The target is an intracellular proteinase inhibitor from Bacillaceae.

Target sequence: MLPLIFSCLFMFSSFSSMTGEILHYLNSGEEATLINETFRVMQVNGENGKYVVTGESRTKNGHFYYVVEDGHNELVSEKQVHTKAVFPSWSTFRLEVNIPERDLPENGAVILYLFERNKEGQIINGLPVKLETIQQS

Starting nanobody, numbered sequentially along the chain: QVQLQESGGGLVQAGGSLRLSCVASGRISSVDAMVWFRQAPGKERKFVAAIYWKFLYYAESVKGRFTISRDNAKNTVHLQMNSLKPEDTAVYYCHSKDLATGAKYWGKGTQVTVSS

In silico complex, binder last:
Amino acid sequence: MLPLIFSCLFMFSSFSSMTGEILHYLNSGEEATLINETFRVMQVNGENGKYVVTGESRTKNGHFYYVVEDGHNELVSEKQVHTKAVFPSWSTFRLEVNIPERDLPENGAVILYLFERNKEGQIINGLPVKLETIQQS
Amino acid sequence: QVQLQESGGGLVQAGGSLRLSCVASGRISSVDAMVWFRQAPGKERKFVAAIYWKFLYYAESVKGRFTISRDNAKNTVHLQMNSLKPEDTAVYYCHSKDLATGAKYWGKGTQVTVSS
Repeated sequence: MLPLIFSCLFMFSSFSSMTGEILHYLNSGEEATLINETFRVMQVNGENGKYVVTGESRTKNGHFYYVVEDGHNELVSEKQVHTKAVFPSWSTFRLEVNIPERDLPENGAVILYLFERNKEGQIINGLPVKLETIQQS
Repeated sequence: QVQLQESGGGLVQAGGSLRLSCVASGRISSVDAMVWFRQAPGKERKFVAAIYWKFLYYAESVKGRFTISRDNAKNTVHLQMNSLKPEDTAVYYCHSKDLATGAKYWGKGTQVTVSS
């Protein structure tokens, strides 16, 4: 397993490493565990529109939201997920995402977006989770 | 091919503002990561800000001063830089990653110089 060595390397440079780790993951492929202040994604399984995502969340207000998109279409409209525990306590989540095969892109990434909203309705504490890359050669 | 072209750099007094633009030729989707990096002479390239779908990320050193945004056309990303400091002096690079293929693109950079 490639450990979070790049996270250790950045620990000497900045306490903003959580944001840096997410961006490093986005820039370096799948080397890092997907985490931020609110979410820890532990497993992403599935293909062809049928996915299961498990992890933990610690929301401030007892819920979080998700959307699934491929960059051109909204594949799953925003849904609210209620949590049993609030910050600082972690609670587990399991999301079943089902997208009809006809709605999937011929080429593209299917991405789950996890996030909270503040009192003003603005998106905060977002974490992107790639569910699948679909490519036809 | 996707090509990225930065503009909007220049010389500005400390405390001033600049607005950088990155125009992409070719298709870029809202889920592609669009990232600004900067490199001071003799230093490593450092992350500045990113926009990814509706998520915005900022380096701690620029939070509250810089704002990244994407135009409605989605082929242009902006970096509004306010309250500029001499330590913001660098070449600013636009970077894109296609999250489906992993393809990476870099612009040629635009110089920002902040005088004290």

All structures and binding outcomes here come from a model's predictions for each variant, and none has been measured.

## Round 1: position 97

The binder's K97, in CDR3, rests against the target's helical residue L26 and hydrogen-bonds to its backbone. K to L at position 97: keep or toss?

Toss; predicted binding worsens. The binder shifts, and L97 finds no lasting contact. Leucine's side chain cannot donate a hydrogen bond, which probably costs the binder a hold on the helix.

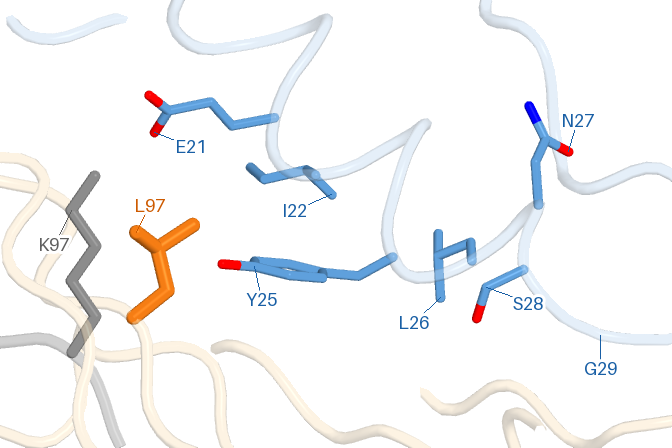
K to L at position 97 near target Y25, L26 and N27, with the old side chain gray, the new one orange and target residues blue. The close-ups each come from a single predicted structure, whose polar contacts are dashed; the text counts only contacts that most of the models share.

## Round 2: positions 97 and 104

While the binder's K97 holds target L26, its K104 only grazes target N27. How would you describe the impact of K to R at position 97 together with K to H at position 104?

Negative, the model predicts. The pose moves, R97 contacts N27 and its backbone instead of L26, and H104 remains marginal. Keeping a positive charge at 97 seems insufficient, though either change could be responsible.

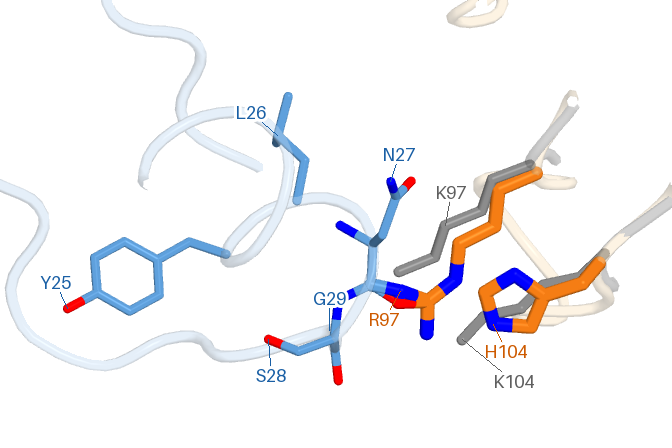
K to R at position 97 and K to H at position 104, near target L26 and N27.

## Round 3: position 52

In CDR2, the binder's Y52 lies against target Y113 and P128. With Y to I at position 52, how would the binder fare against the incumbent, the best design so far?

Better, by prediction, so this becomes the incumbent. I52 retains only P128, but the binder resettles and its A100 gains a backbone hydrogen bond to target T133. The smaller hydrophobic side chain may allow a better overall fit.

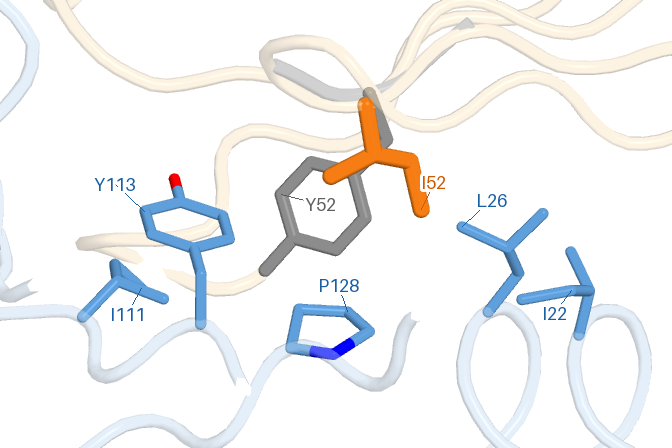
Y to I at position 52, with target I111, Y113 and P128.

## Round 4: position 53

The binder's W53 spans target V67, E69, Y113, F115 and I123, all on strands. Gain, loss or no change from W to F at position 53?

A large predicted loss. F53 keeps the first three but lets go of F115 and I123, and a new contact between binder I52 and target Y25 does not compensate. This broad patch appears to need tryptophan's double ring.

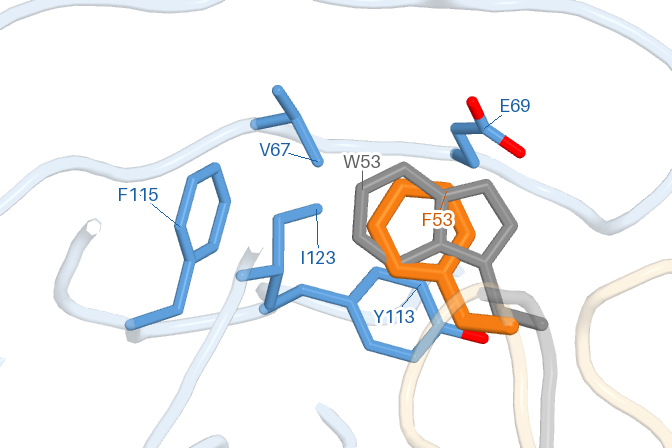
W to F at position 53, with target V67, E69, Y113, F115 and I123.

## Round 5: position 31

The binder's V31, in CDR1, touches target D70 and I111. Is V to T at position 31 one to keep or toss?

Either; predicted binding is about the same, and the incumbent stays. T31 preserves both contacts and adds target G71, which binder S29 also touches. Threonine has nearly valine's shape, and this partly polar site seems to accept both.

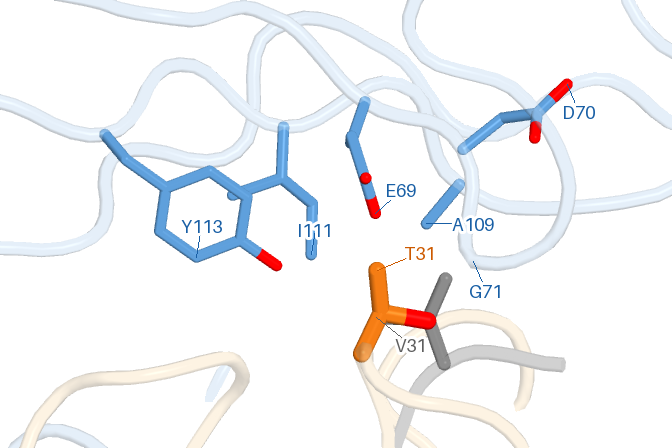
V to T at position 31, with target D70, G71 and I111.

## Round 6: position 57

The binder's Y57, in CDR2, leans on target I22 and hydrogen-bonds to the backbone of G126. What impact would Y to R at position 57 have?

A negative one is predicted. R57 keeps the G126 bond but loses I22, and binder A100 loses its bond to target T133. Arginine can stand in as a hydrogen-bond donor, but probably packs less well than the ring.

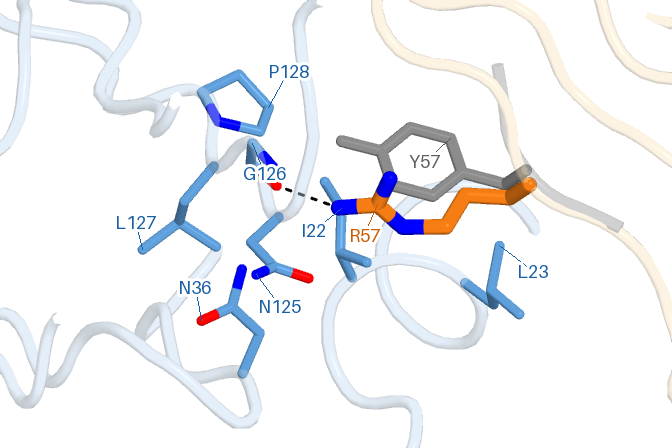
Y to R at position 57, with target I22 and G126.

## Round 7: position 55

The binder's F55, also in CDR2, nestles among target Y113, F115, I123, G126, L127 and P128. Were the binder to carry F to W at position 55, how would it compare with the incumbent?

Far worse, in the prediction. The model cannot place this binder with confidence, so its contacts cannot be read. A pocket that fits phenylalanine may have no room for a larger ring.

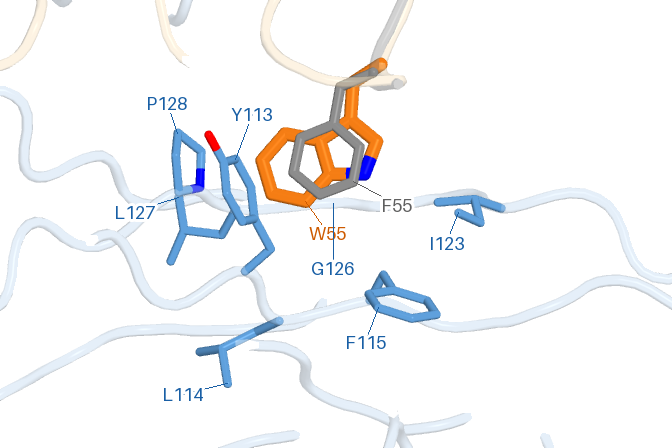
F to W at position 55, with target Y113, F115, I123 and P128.

## Round 8: positions 102 and 104

In CDR3, the binder's G102 has no consistent contact, while K104 now touches target N27 and hydrogen-bonds to its backbone. Gain, loss or no change from G to D at position 102 plus K to Q at position 104?

Essentially no predicted change, so neither is adopted. In a shifted pose, D102 forms a salt bridge with target K130, while Q104 gives up N27 and merely brushes L26. The effects may cancel, or both may be small.

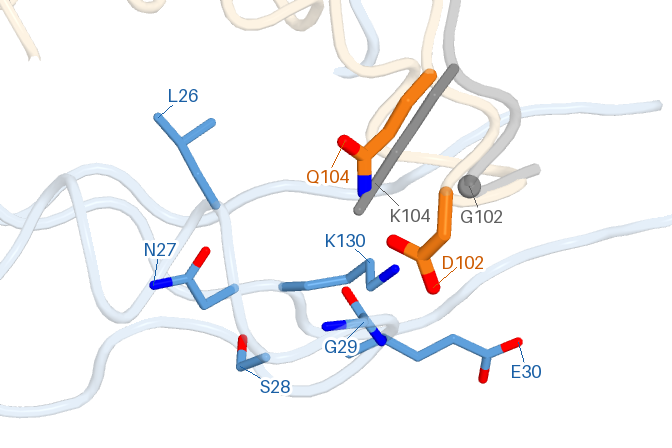
G to D at position 102 and K to Q at position 104, with target L26, N27 and K130.

## Round 9: positions 58 and 99

The binder's Y58 hardly reaches target T19. Its L99, in CDR3, touches target Y25 and I111 and makes a backbone hydrogen bond to K130. Y to F at position 58 with L to D at position 99: keep or toss?

Toss; predicted binding worsens greatly, and no reliable pose emerges. Placing a charge between hydrophobic neighbours at 99 is a plausible cause, but the pair does not separate the two changes.

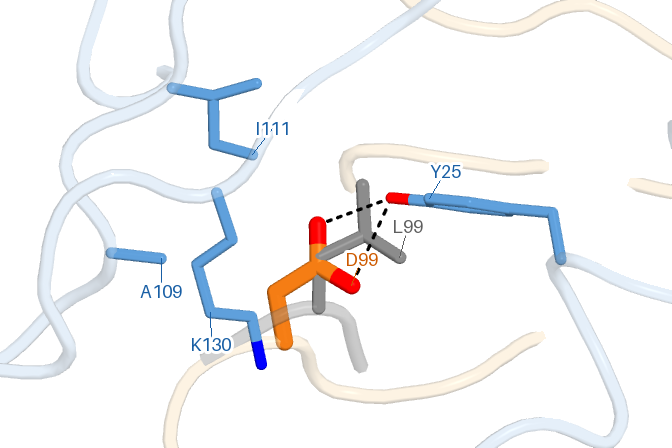
L to D at position 99, with target Y25, I111 and K130.

## Round 10: positions 31 and 99

The binder's V31 meets target D70 and I111, and its L99 meets Y25, I111 and K130. How would you describe the impact of V to T at position 31 combined with L to M at position 99?

Positive, the model predicts, and both enter the incumbent. T31 again adds G71. M99 keeps Y25 and the K130 bond but leaves I111, while binder I52 gains target Y25. Since T31 alone made little difference, flexible methionine probably supplies the benefit, alone or in concert with it.

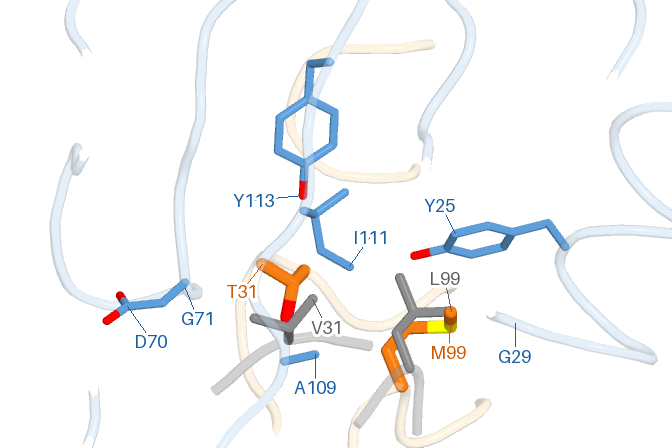
V to T at position 31 and L to M at position 99, with target Y25, D70, G71 and I111.

## Round 11: position 35

The binder's V35, in CDR1, sits against target L26. How would a binder with V to W at position 35 fare against the incumbent?

It is expected to do worse. W35 still touches L26, but the pose shifts: binder F47 loses target I22, I52 loses Y25, and K97 loses a hydrogen bond it had been making to Y25's backbone. The bulky ring probably pries the binder from the helix.

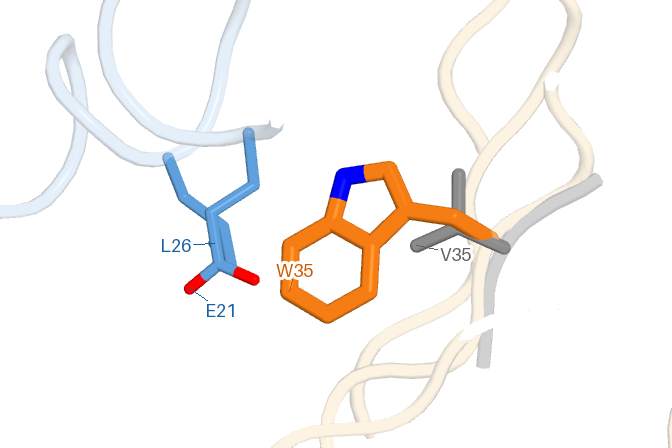
W replacing V at position 35, with target E21 and L26.

## Round 12: position 100

The binder's A100, in CDR3, touches target G108 and bonds through its backbone to T133. Gain, loss or no change from A to I at position 100?

A predicted loss. I100 keeps G108 and reaches target Q135, but the T133 bond disappears. A branched side chain may keep the backbone from approaching closely enough.

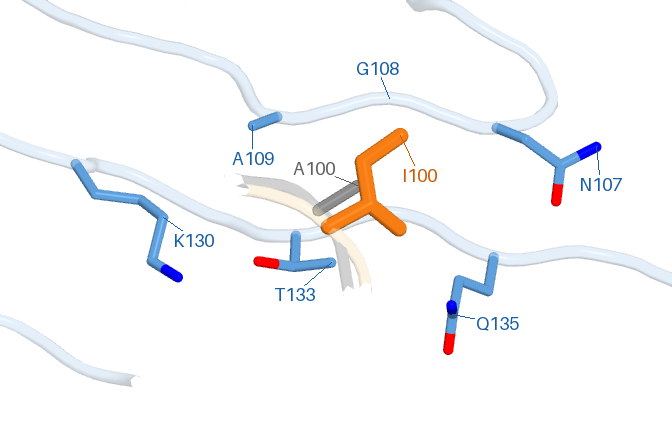
A to I at position 100, with target G108, T133 and Q135.

## Round 13: position 33

The binder's A33, in CDR1, only skims target L26. Would you keep or toss A to V at position 33?

Keep; predicted binding improves, giving a new incumbent. V33 packs against both Y25 and L26. Binder I52 moves from target Y25 to Y113, and binder S29 touches target G71. Valine's extra methyl groups likely fill a hydrophobic gap beside the helix.

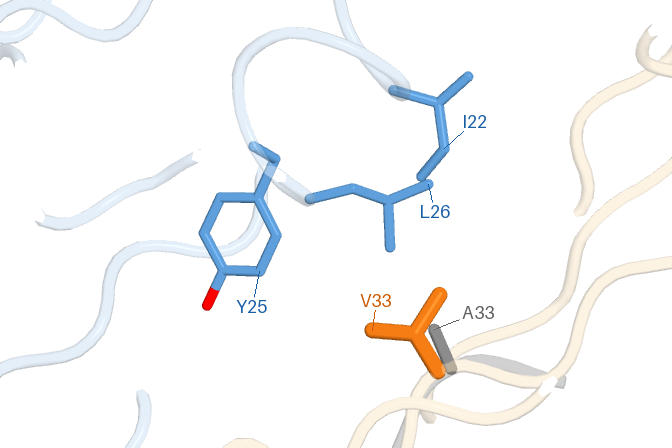
A to V at position 33, with target I22, Y25 and L26.

## Round 14: position 31

The binder's T31 rests on target D70 and I111. What is the impact of T to L at position 31?

Negative, according to the model. L31 holds no stable contact with the target. Valine and threonine are both short and branch next to the backbone, so the longer leucine may be the wrong shape.

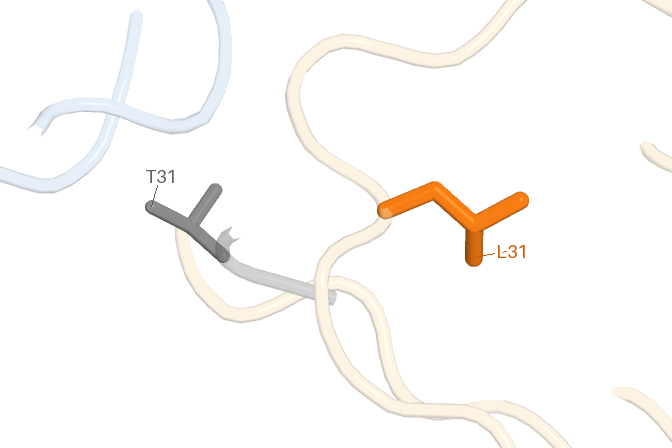
T to L at position 31, with the old binder laid onto the new pose and no target residue close enough to draw.

## Round 15: position 57

The binder's Y57 now touches target M18 as well as I22, and still bonds to the backbone of G126. How would Y to R at position 57 fare against this incumbent?

Worse, the model predicts. R57 retains I22 and the G126 bond but loses M18. Both arginine variants give up a hydrophobic contact with the helix, which suggests that tyrosine's ring matters beyond its hydrogen bond.

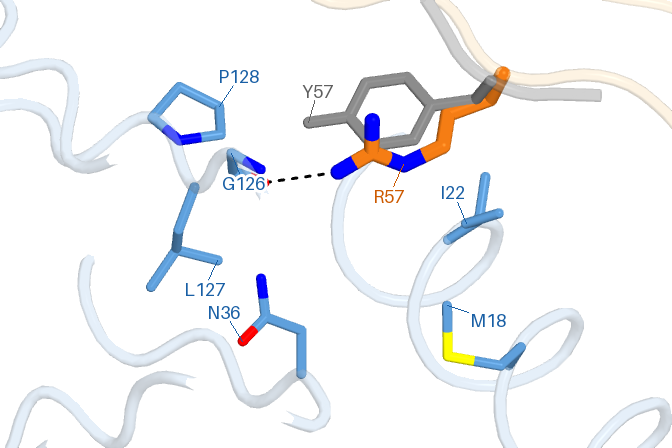
Y to R at position 57, with target M18, I22 and G126.

## Round 16: position 50

The binder's A50, in CDR2, touches target I22. Gain, loss or no change from A to F at position 50?

The prediction is a loss. F50 adds target L26 and L34, but binder Y57 trades I22 for L34, K97 stops packing against L26, and A100 loses its T133 bond. The ring seems to win its contacts by disturbing established ones.

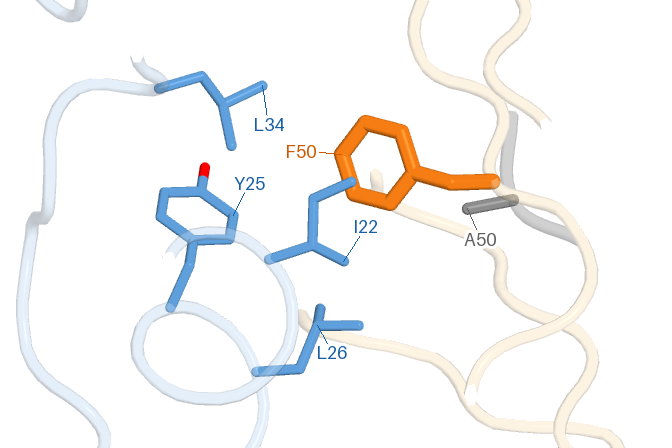
A to F at position 50, with target I22, L26 and L34.

## Round 17: position 55

The binder's F55 occupies the pocket formed by target Y113, F115, I123 and G126 to P128. F to T at position 55: keep or toss?

Toss; predicted binding falls sharply. T55 touches only G126, hydrogen-bonding to its backbone. The pose shifts, and binder S29 leaves target G71. A polar bond apparently cannot repay the lost packing, and with tryptophan also faring badly, the pocket looks selective for size.

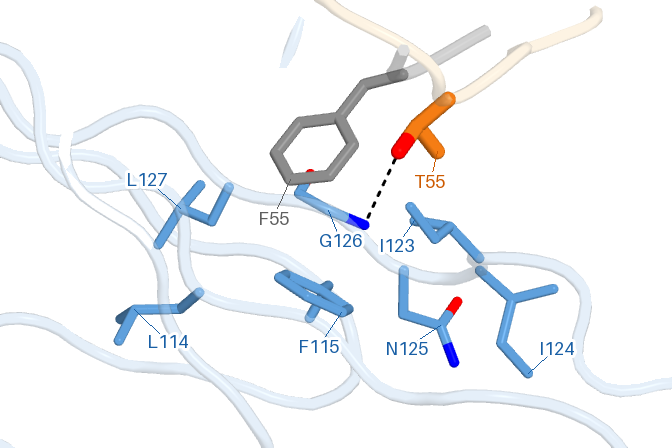
F to T at position 55, with target F115, I123, G126 and L127.

## Round 18: position 33

The binder's V33 lies against target Y25 and L26. How would you describe the impact of V to R at position 33?

Strongly negative, by prediction. R33 keeps only Y25 as the pose shifts. Binder I52 loses target Y113, and K97 loses both L26 and its bond to Y25's backbone. A long, charged side chain probably cannot fit the small hydrophobic space that suits valine.

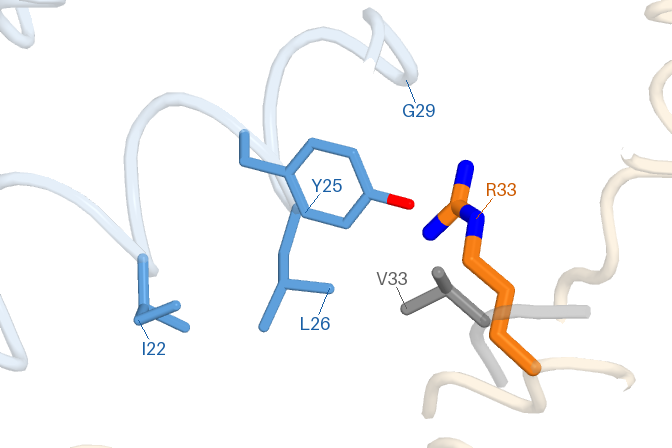
V to R at position 33, with target I22, Y25 and L26.

## The resulting binder

The best design overall comes from round 13. It carries V to T at position 31, A to V at position 33, Y to I at position 52 and L to M at position 99. It is predicted to bind far better than the starting nanobody, with a confidently modelled interface.

Final sequence: QVQLQESGGGLVQAGGSLRLSCVASGRISSTDVMVWFRQAPGKERKFVAAIIWKFLYYAESVKGRFTISRDNAKNTVHLQMNSLKPEDTAVYYCHSKDMATGAKYWGKGTQVTVSS

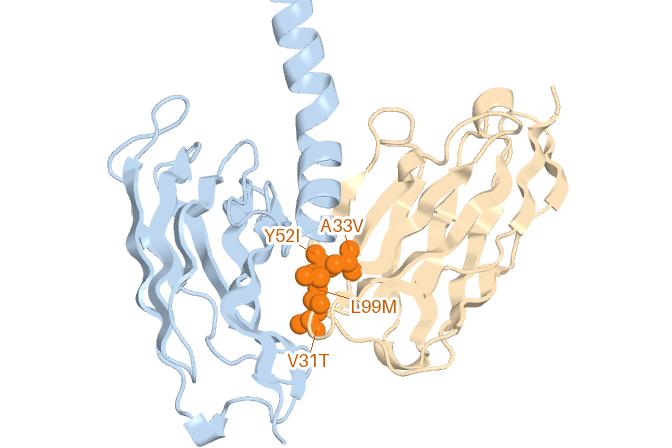
The whole final complex, with the target pale blue, the binder pale orange and the side chains that differ from the start as orange spheres.

## What this target wants

The predictions favor two aromatic anchors on the target's strands: binder W53 across V67, E69, Y113, F115 and I123, and binder F55 in the pocket beside P128. Next to them, isoleucine is preferred to tyrosine at 52. Binder Y57 links target G126 to the helix at M18 and I22, combining a hydrogen bond with ring packing.

Around target I22, Y25 and L26, the predictions favor compact hydrophobic side chains on the binder: valine at 33 and 35, and alanine at 50. They also favor K97 for its bond to the helix backbone, and probably methionine at 99 against Y25. At the edges, binder position 31 suits threonine or valine, and a small A100 leaves its backbone free to bond with target T133.

The predictions argue against resizing the aromatic anchors, adding bulk at 35, 50 or 100, lengthening 31, and putting arginine at 33 or 57 or, less certainly, aspartate at 99. A new contact is most likely to help when it fills a gap without dislodging the contacts around it.